Substitutions in a nanobody designed against a Curtobacterium ArsR/SmtB family transcription factor

The target is an ArsR/SmtB family transcription factor from an unclassified Curtobacterium, possibly a single domain of it.

Target sequence: MSESSSEPAVLDIISGLGNVTRALIIRSLSGMATPRSADEIAETLNVSRDNAQEHIAVLAKLGVLTLTPAAGPTARPRYLVDTETLSRRLEQTRTYLLNQ

Starting nanobody, numbered sequentially along the chain: QVQLQESGGGLVQAGGSLRLSCAASGGTFSSYAMAWFRQAPGKAREFAAGISRDGSYTDYEDSVKGRFTISRDNAKNTMYLQMNSLKPEDTAVYYCAADKLLSVISKDSFLFMDYWGKGTQVTVSS

Modelled complex:
Amino acid sequence: MSESSSEPAVLDIISGLGNVTRALIIRSLSGMATPRSADEIAETLNVSRDNAQEHIAVLAKLGVLTLTPAAGPTARPRYLVDTETLSRRLEQTRTYLLNQ
Amino acid sequence: QVQLQESGGGLVQAGGSLRLSCAASGGTFSSYAMAWFRQAPGKAREFAAGISRDGSYTDYEDSVKGRFTISRDNAKNTMYLQMNSLKPEDTAVYYCAADKLLSVISKDSFLFMDYWGKGTQVTVSS
């Protein structure tokens, strides 16, 4: 039970946030009051829908984005930044990098 | 493409023990982070335990910490969950999951895993 045992989780967050498109997704969503679909995110960032979905999946696997359930059978899922999880994982990363 | 199959579920009295297994086929098992999720009746599927690719890092949901032990044997392409001191609230379908991207599936991870097993029922009677 040591700081070295958290290394895989820290490396996952560094790898996941170490991408310009994913950083822009986080920043764009953090400036908004409402959840956004993958299509809306793709349009805002001027990337393809498939590219946006790929990046969204990475961020969701990390817990940085959460999914709001679709409001019907044809409604698309919408995403929010989980600010609590992001902050906690960034703090874990800070303490790991500073050998604290 | 990997296929996952859980086994070892069943009915057990409170305070008892069970050991679940998740056998993997059709891929390079050691390249996946692995986890157990569980879904109680009427509830959402939730993380129970996770283990890194080489087994060096584990993480647990708070309510199972100290009672459950996750492990893996990469030579046998199998992940395990040793469940001790079982409680009625542990009653759930237990799913194994695998992900190629993450180094570890943790309690911060969501249900966006690459591969899922079909689940095995665990029922803990009082």

All structures and binding effects described here are computed predictions, and none has been measured.

By the model's reckoning, the Y57S/D114Y mutant is a far weaker binder than the starting design. The binder's Tyr57, in CDR2, lies against target Ser5 and Pro8, and its Asp114, in CDR3, forms a salt bridge with target Lys61. The substitutions remove a ring from one site and a negative charge from the other. The mutant cannot be placed reliably on the target, and either change could be responsible.

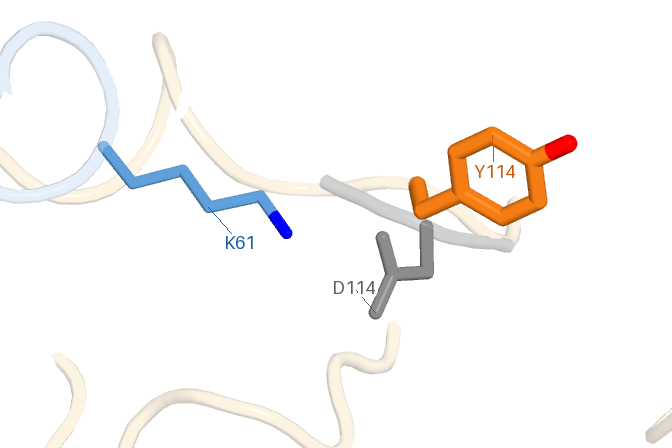
D114Y beside target Lys61, with the mutant laid onto the earlier pose; in the close-ups the old side chain is gray, the new one orange and target residues blue. Each close-up shows one of several predicted models, with close polar atoms joined by dashes; the discussion ignores those that don't recur across predictions.

If S103G and F112Y are applied to the binder, predicted binding drops sharply. In CDR3, Ser103 touches target Pro8 and hydrogen bonds to Asp12, while Phe112 rests against target Ala60, Lys61 and Leu67. Glycine may loosen the loop, and tyrosine brings a hydroxyl to a largely nonpolar contact. With no dependable pose, these effects cannot be separated.

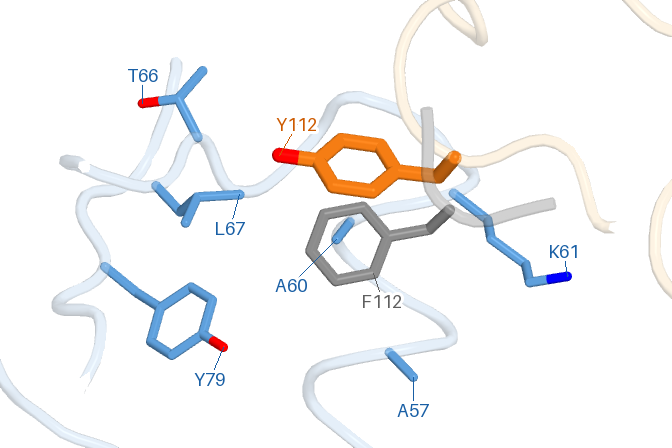
F112Y among target Ala57, Ala60, Lys61, Thr66, Leu67 and Tyr79.

Versus the best design so far, still the starting sequence, S109T is predicted to bind much worse. The binder's Ser109, in CDR3, only grazes target Lys61, and the mutant's placement is uncertain. So faint a contact does not explain the loss, although a branched side chain may crowd this part of the loop.

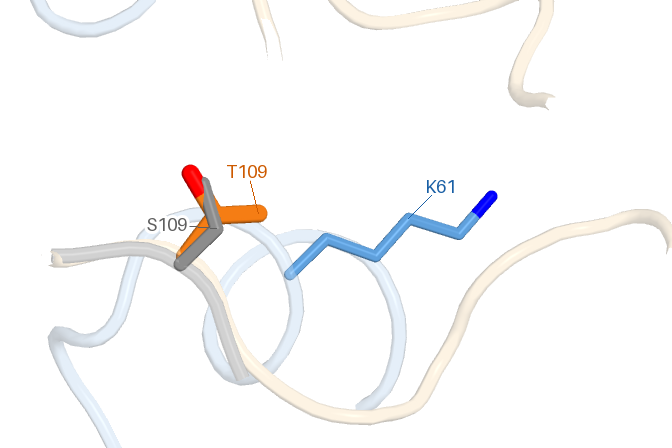
S109T beside target Lys61.

Within the binder, the Y57S/F112T change decreases predicted affinity for the target. It removes the aromatic rings that meet target Pro8 at one site and Ala60, Lys61 and Leu67 at the other. Small polar side chains would cover less of these surfaces, but the model finds no trustworthy arrangement, and neither substitution is tested alone.

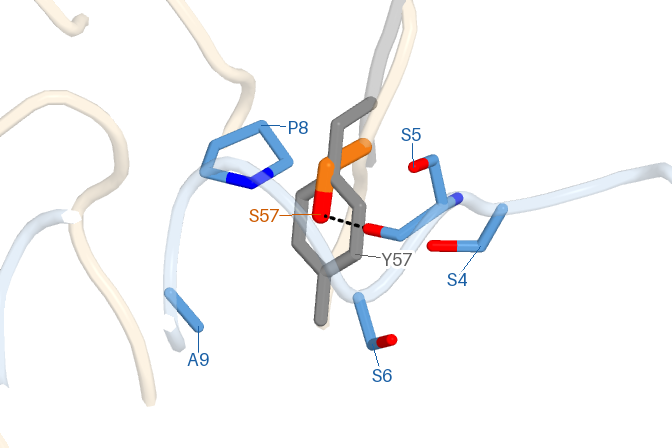
Y57S near target Ser4, Ser5, Ser6, Pro8 and Ala9.

Y57R in the binder, when compared with the best design so far, produces much looser predicted binding. A long, positively charged side chain replaces the ring lying against target Ser5 and Pro8. The resulting pose is unreliable, so the cause is unclear, but arginine may be poorly suited to the surface around the proline.

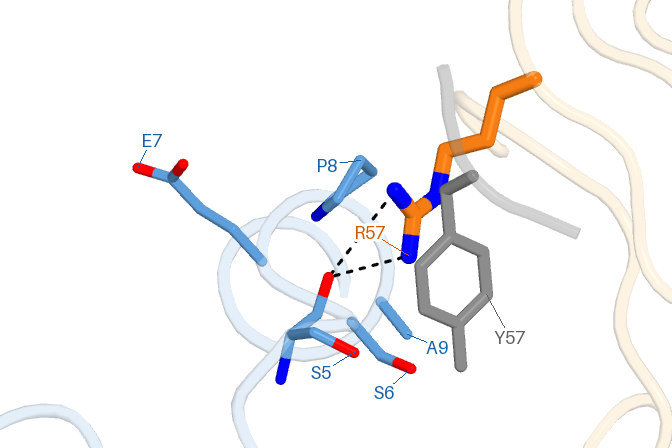
Y57R near target Ser5, Ser6, Glu7, Pro8 and Ala9.

With D114A, predicted binding worsens greatly, and the model no longer settles on a pose. Alanine cannot make the salt bridge that the binder's Asp114 forms with target Lys61. This single substitution, which agrees with the earlier mutant containing D114Y, suggests that the charge pair is an important anchor.

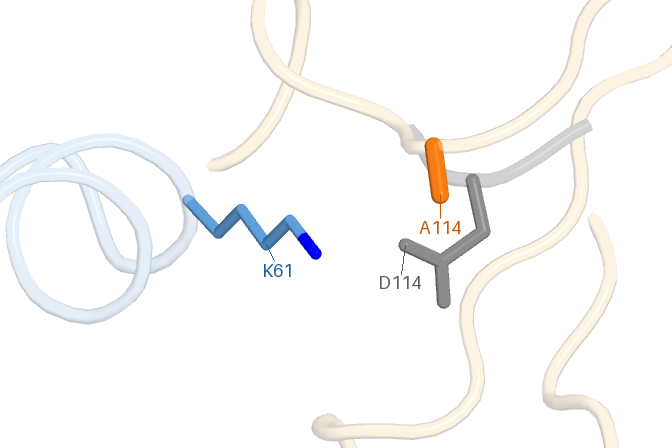
D114A beside target Lys61.

By the model's reckoning, the S103R mutant is a stronger binder than the best design so far. Arg103 keeps the serine's contact with target Pro8 and its backbone hydrogen bond to Asp12, and its side chain now forms a salt bridge with that aspartate. It also reaches along the helix, pressing against Leu11 and Asp12 and hydrogen bonding to the Leu11 backbone and to Ser15. Length and positive charge together probably account for the gain. S103R is carried forward.

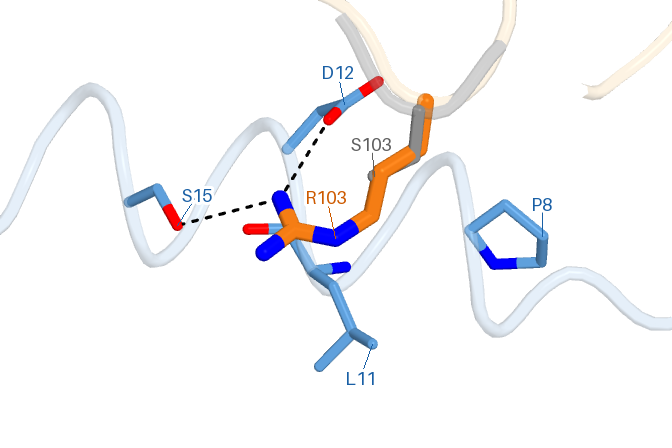
S103R with target Pro8, Leu11, Asp12 and Ser15.

If S52I and D99Q are applied to the binder, binding is expected to fall steeply. Ser52 in CDR2 touches target Pro8, and Asp99 in CDR3 lies against target Lys61 and forms a salt bridge with it. Isoleucine could crowd the proline, and neutral glutamine gives up the charge pair. The mutant has no credible pose to distinguish these explanations.

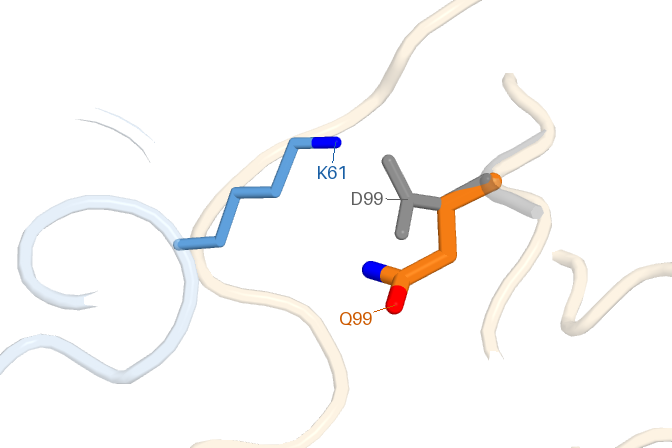
D99Q beside target Lys61, with the mutant laid onto the earlier pose.

Versus the best design so far, V104I/L111Q binds better in the prediction. Both positions are in CDR3. Like the valine, Ile104 sits against target Pro8 and Ala9 and makes a backbone hydrogen bond to Asp12, while residue 111 has no persistent target contact as either leucine or glutamine. The binder's Tyr57 and Asp108 lose contact with target Ser6 and Thr85, respectively. Isoleucine may cover the nonpolar patch more fully, but the contacts do not explain the gain or assign it to either substitution. Both are kept.

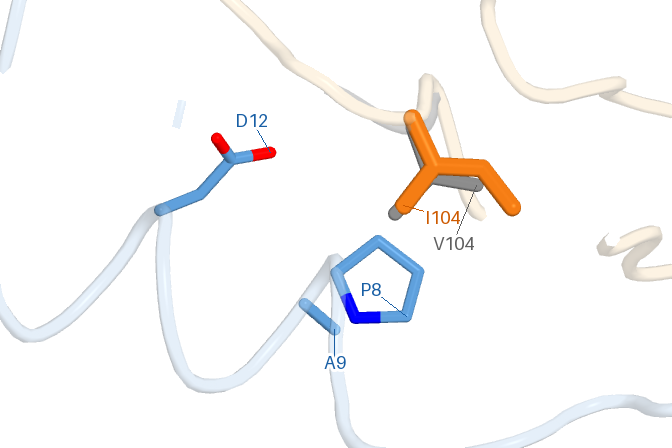
V104I with target Pro8, Ala9 and Asp12.

Within the binder, the D59N/S109G change increases predicted affinity for the target. Residue 59, in CDR2, makes no lasting target contact before or after, and Gly109 lightly brushes target Ala60, Lys61 and Gly63. The binder's Asp108 regains target Thr85 and adds a salt bridge with Arg89. On the other hand, its Lys107 approaches the like-charged target Arg88, and its Leu102 and Phe110 lose contact with target Leu62 and Leu67, respectively. Glycine may let the loop settle differently, which would fit the poor result with threonine, though D59N could also contribute. Both substitutions are carried forward.

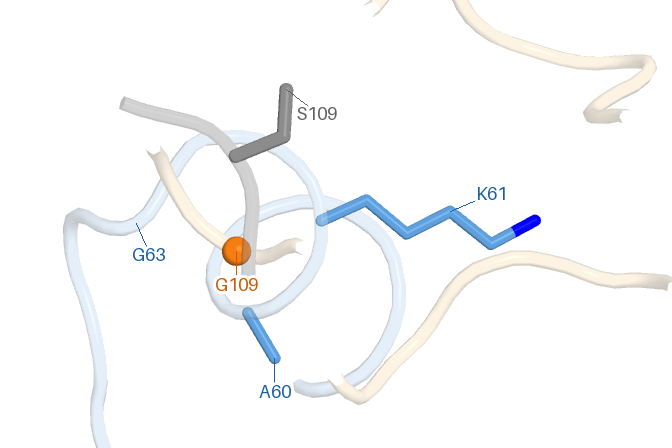
S109G near target Ala60, Lys61 and Gly63.

Y57F in the binder, when compared with the best design so far, produces roughly equivalent predicted binding. In this background Tyr57 touches target Glu3, Ser5 and Pro8 and hydrogen bonds to Glu7. Phenylalanine keeps only the Ser5 and Pro8 contacts, which suggests that the hydroxyl adds little. Tyrosine is retained.

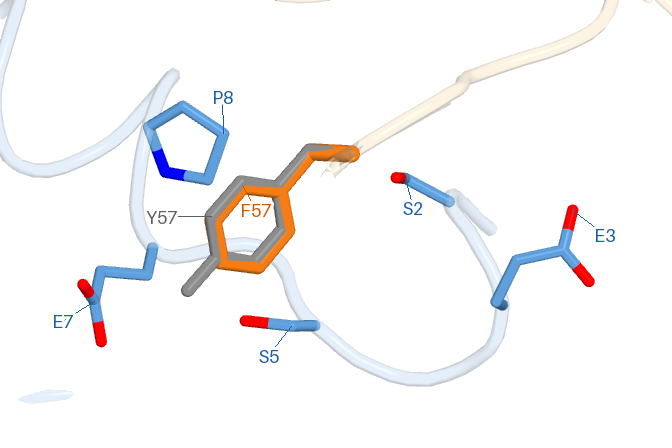
Y57F near target Ser2, Glu3, Ser5, Glu7 and Pro8.

With L101E, predicted binding worsens markedly. Leu101 in CDR3 nestles against target Val58 and Lys61, whereas glutamate hardly reaches either. The binder shifts, and although its Lys107 moves away from target Arg88, its Arg103 loses the hydrogen bonds to the target's Leu11 backbone and Ser15. Despite the nearby lysine, this site appears to need a hydrophobic side chain.

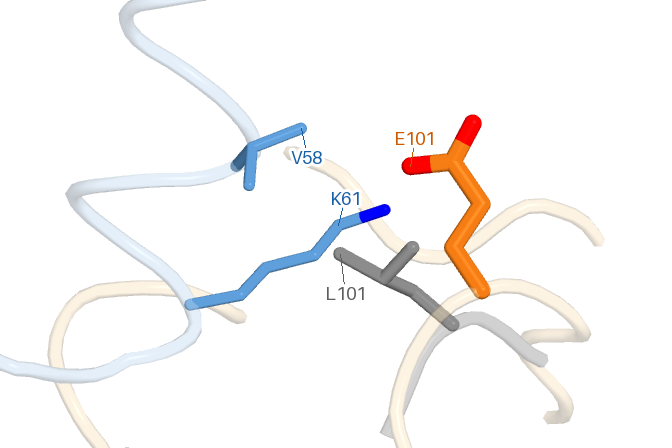
L101E beside target Val58 and Lys61.

By the model's reckoning, the D99Y/R103H mutant is a far weaker binder than the best design so far. Tyrosine cannot reproduce the salt bridge to target Lys61, and histidine, shorter than arginine and mostly neutral, is unlikely to maintain the interactions with target Leu11, Asp12 and Ser15. The mutant's position is poorly defined, and the loss could come from either site or both.

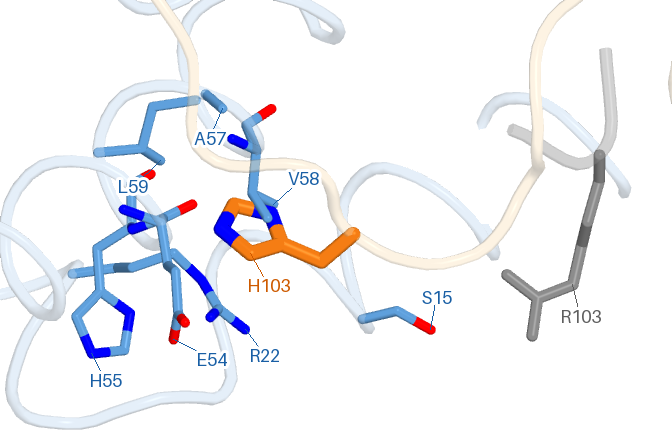
R103H, with the mutant laid onto the earlier pose and target Ser15, Arg22, Glu54, His55, Ala57, Val58 and Leu59 drawn.

If D108Q and F112E are applied to the binder, predicted binding goes down substantially. Asp108 in CDR3 touches target Thr85 and forms salt bridges with Arg88 and Arg89, which glutamine cannot do. Glutamate at 112 puts a charge where the ring met target Ala60, Lys61 and Leu67. Both changes are plausibly harmful, but no reliable complex emerges to show their separate effects.

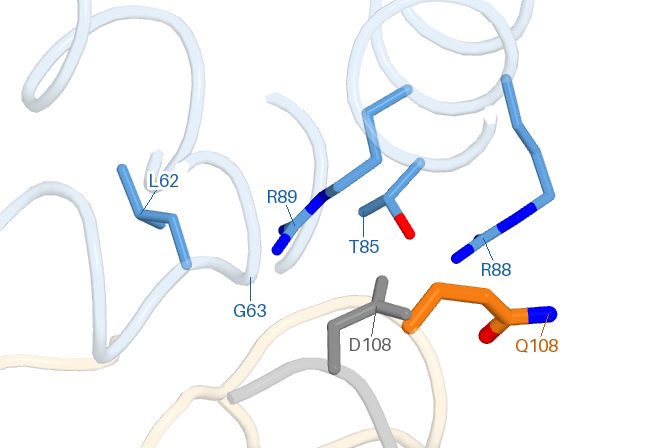
D108Q, with the mutant laid onto the earlier pose and target Leu62, Gly63, Thr85, Arg88 and Arg89 drawn.

Versus the best design so far, T58Y is predicted to bind about equally well. Thr58 in CDR2 makes a backbone-to-backbone hydrogen bond with target Glu3. Tyr58 instead lies along Ser2, Glu3 and Ser4 and hydrogen bonds to Ser4 through its backbone. The target's N-terminal segment may be too flexible for added contact to be worth much, and the substitution is not kept.

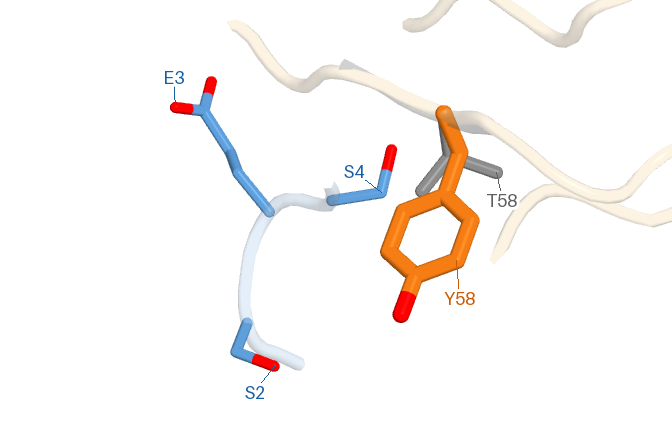
T58Y with target Ser2, Glu3 and Ser4.

Within the binder, the Y57N change leaves predicted affinity essentially unaltered. Asparagine gives up the contacts with target Glu3, Ser5 and Glu7, but still touches Pro8 and gains a hydrogen bond to Ser4. An aromatic ring therefore seems dispensable in this background, even though arginine fares badly in the starting one. Tyr57 stays.

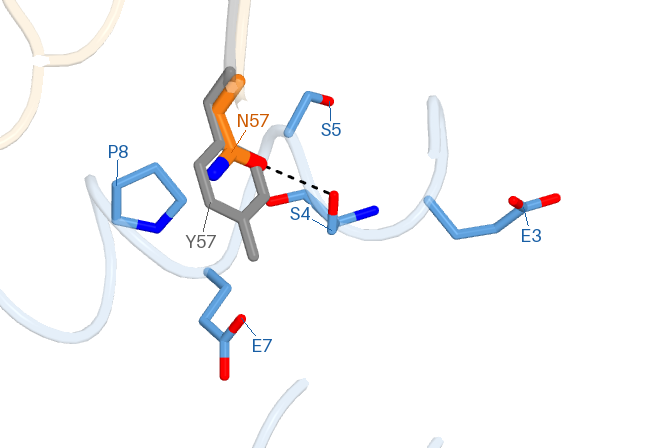
Y57N near target Glu3, Ser4, Ser5, Glu7 and Pro8.

D99E/G109S in the binder, when compared with the best design so far, produces far looser predicted binding. Glu99 preserves the contact and salt bridge with target Lys61, Ser109 hydrogen bonds to that lysine's backbone, and the binder's Thr58 gains a backbone hydrogen bond to target Ser4. The binder's Lys107 also leaves target Arg88. However, its Asp108 loses the salt bridge with target Arg89, and its Met113 comes away from Lys61. The Arg89 bridge appeared along with Gly109, so the returning serine may disturb the loop, but the longer acid at 99 cannot be excluded as the cause.

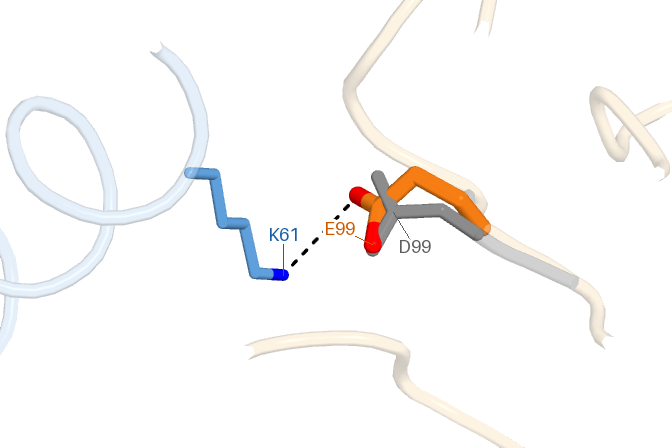
D99E beside target Lys61.

With Y57L and D108G, predicted binding worsens severely. Leu57 keeps only target Pro8, and Gly108, stripped of the contacts with Thr85, Arg88 and Arg89, just skims Ala60. The pose shifts: the binder's Phe112 picks up target Ala57 and Tyr79 and its Lys107 leaves Arg88, but Leu101 loses Lys61 and Arg103 loses Ser15. Since position 57 tolerates phenylalanine and asparagine in this background, D108G is the likelier cause, though it is not isolated.

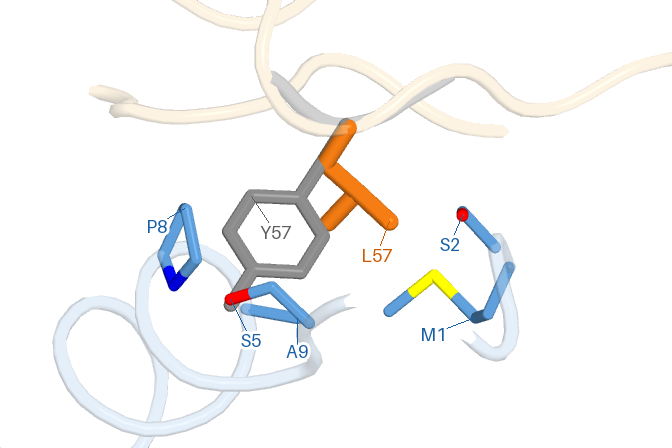
Y57L, with the old binder laid onto the new pose and target Met1, Ser2, Ser5, Pro8 and Ala9 drawn.

The best design overall carries D59N, S103R, V104I, S109G and L111Q. It is predicted to bind far better than the starting nanobody, and its interface is modelled with confidence.

Final sequence: QVQLQESGGGLVQAGGSLRLSCAASGGTFSSYAMAWFRQAPGKAREFAAGISRDGSYTNYEDSVKGRFTISRDNAKNTMYLQMNSLKPEDTAVYYCAADKLLRIISKDGFQFMDYWGKGTQVTVSS

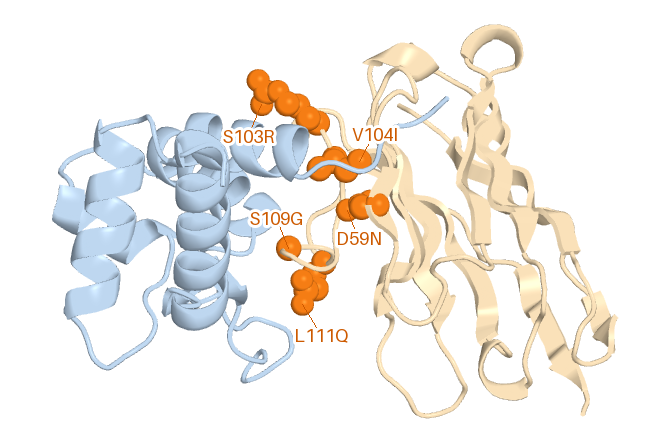
The whole final complex, with the target pale blue, the binder pale orange and side chains that differ from the start shown as orange spheres.

For this target, the predictions favor an interface carried mainly by CDR3, with complementary charges set among hydrophobic contacts. Arginine at binder position 103 pairs with target Asp12 and reaches Leu11 and Ser15, Asp99 and Asp114 engage target Lys61, and Asp108 meets target Arg88 and Arg89. Nonpolar side chains suit binder position 101 against target Val58 and Lys61, position 104 against Pro8 and Ala9, and position 112 against Ala60, Lys61 and Leu67. Glycine appears preferable at 109. The evidence is most direct at 101, 103 and 114, since the preferences at 99, 104, 108 and 112, and that for glycine, rest on paired substitutions.

The binder's CDR2, which follows the target's N-terminal segment, is more permissive, accepting phenylalanine or asparagine at 57 and tyrosine at 58 without predicted gain. The predictions argue against removing the binder's acidic anchors, placing glutamate at 101, threonine at 109 or arginine at 57, and probably against replacing Phe112 with a more polar residue.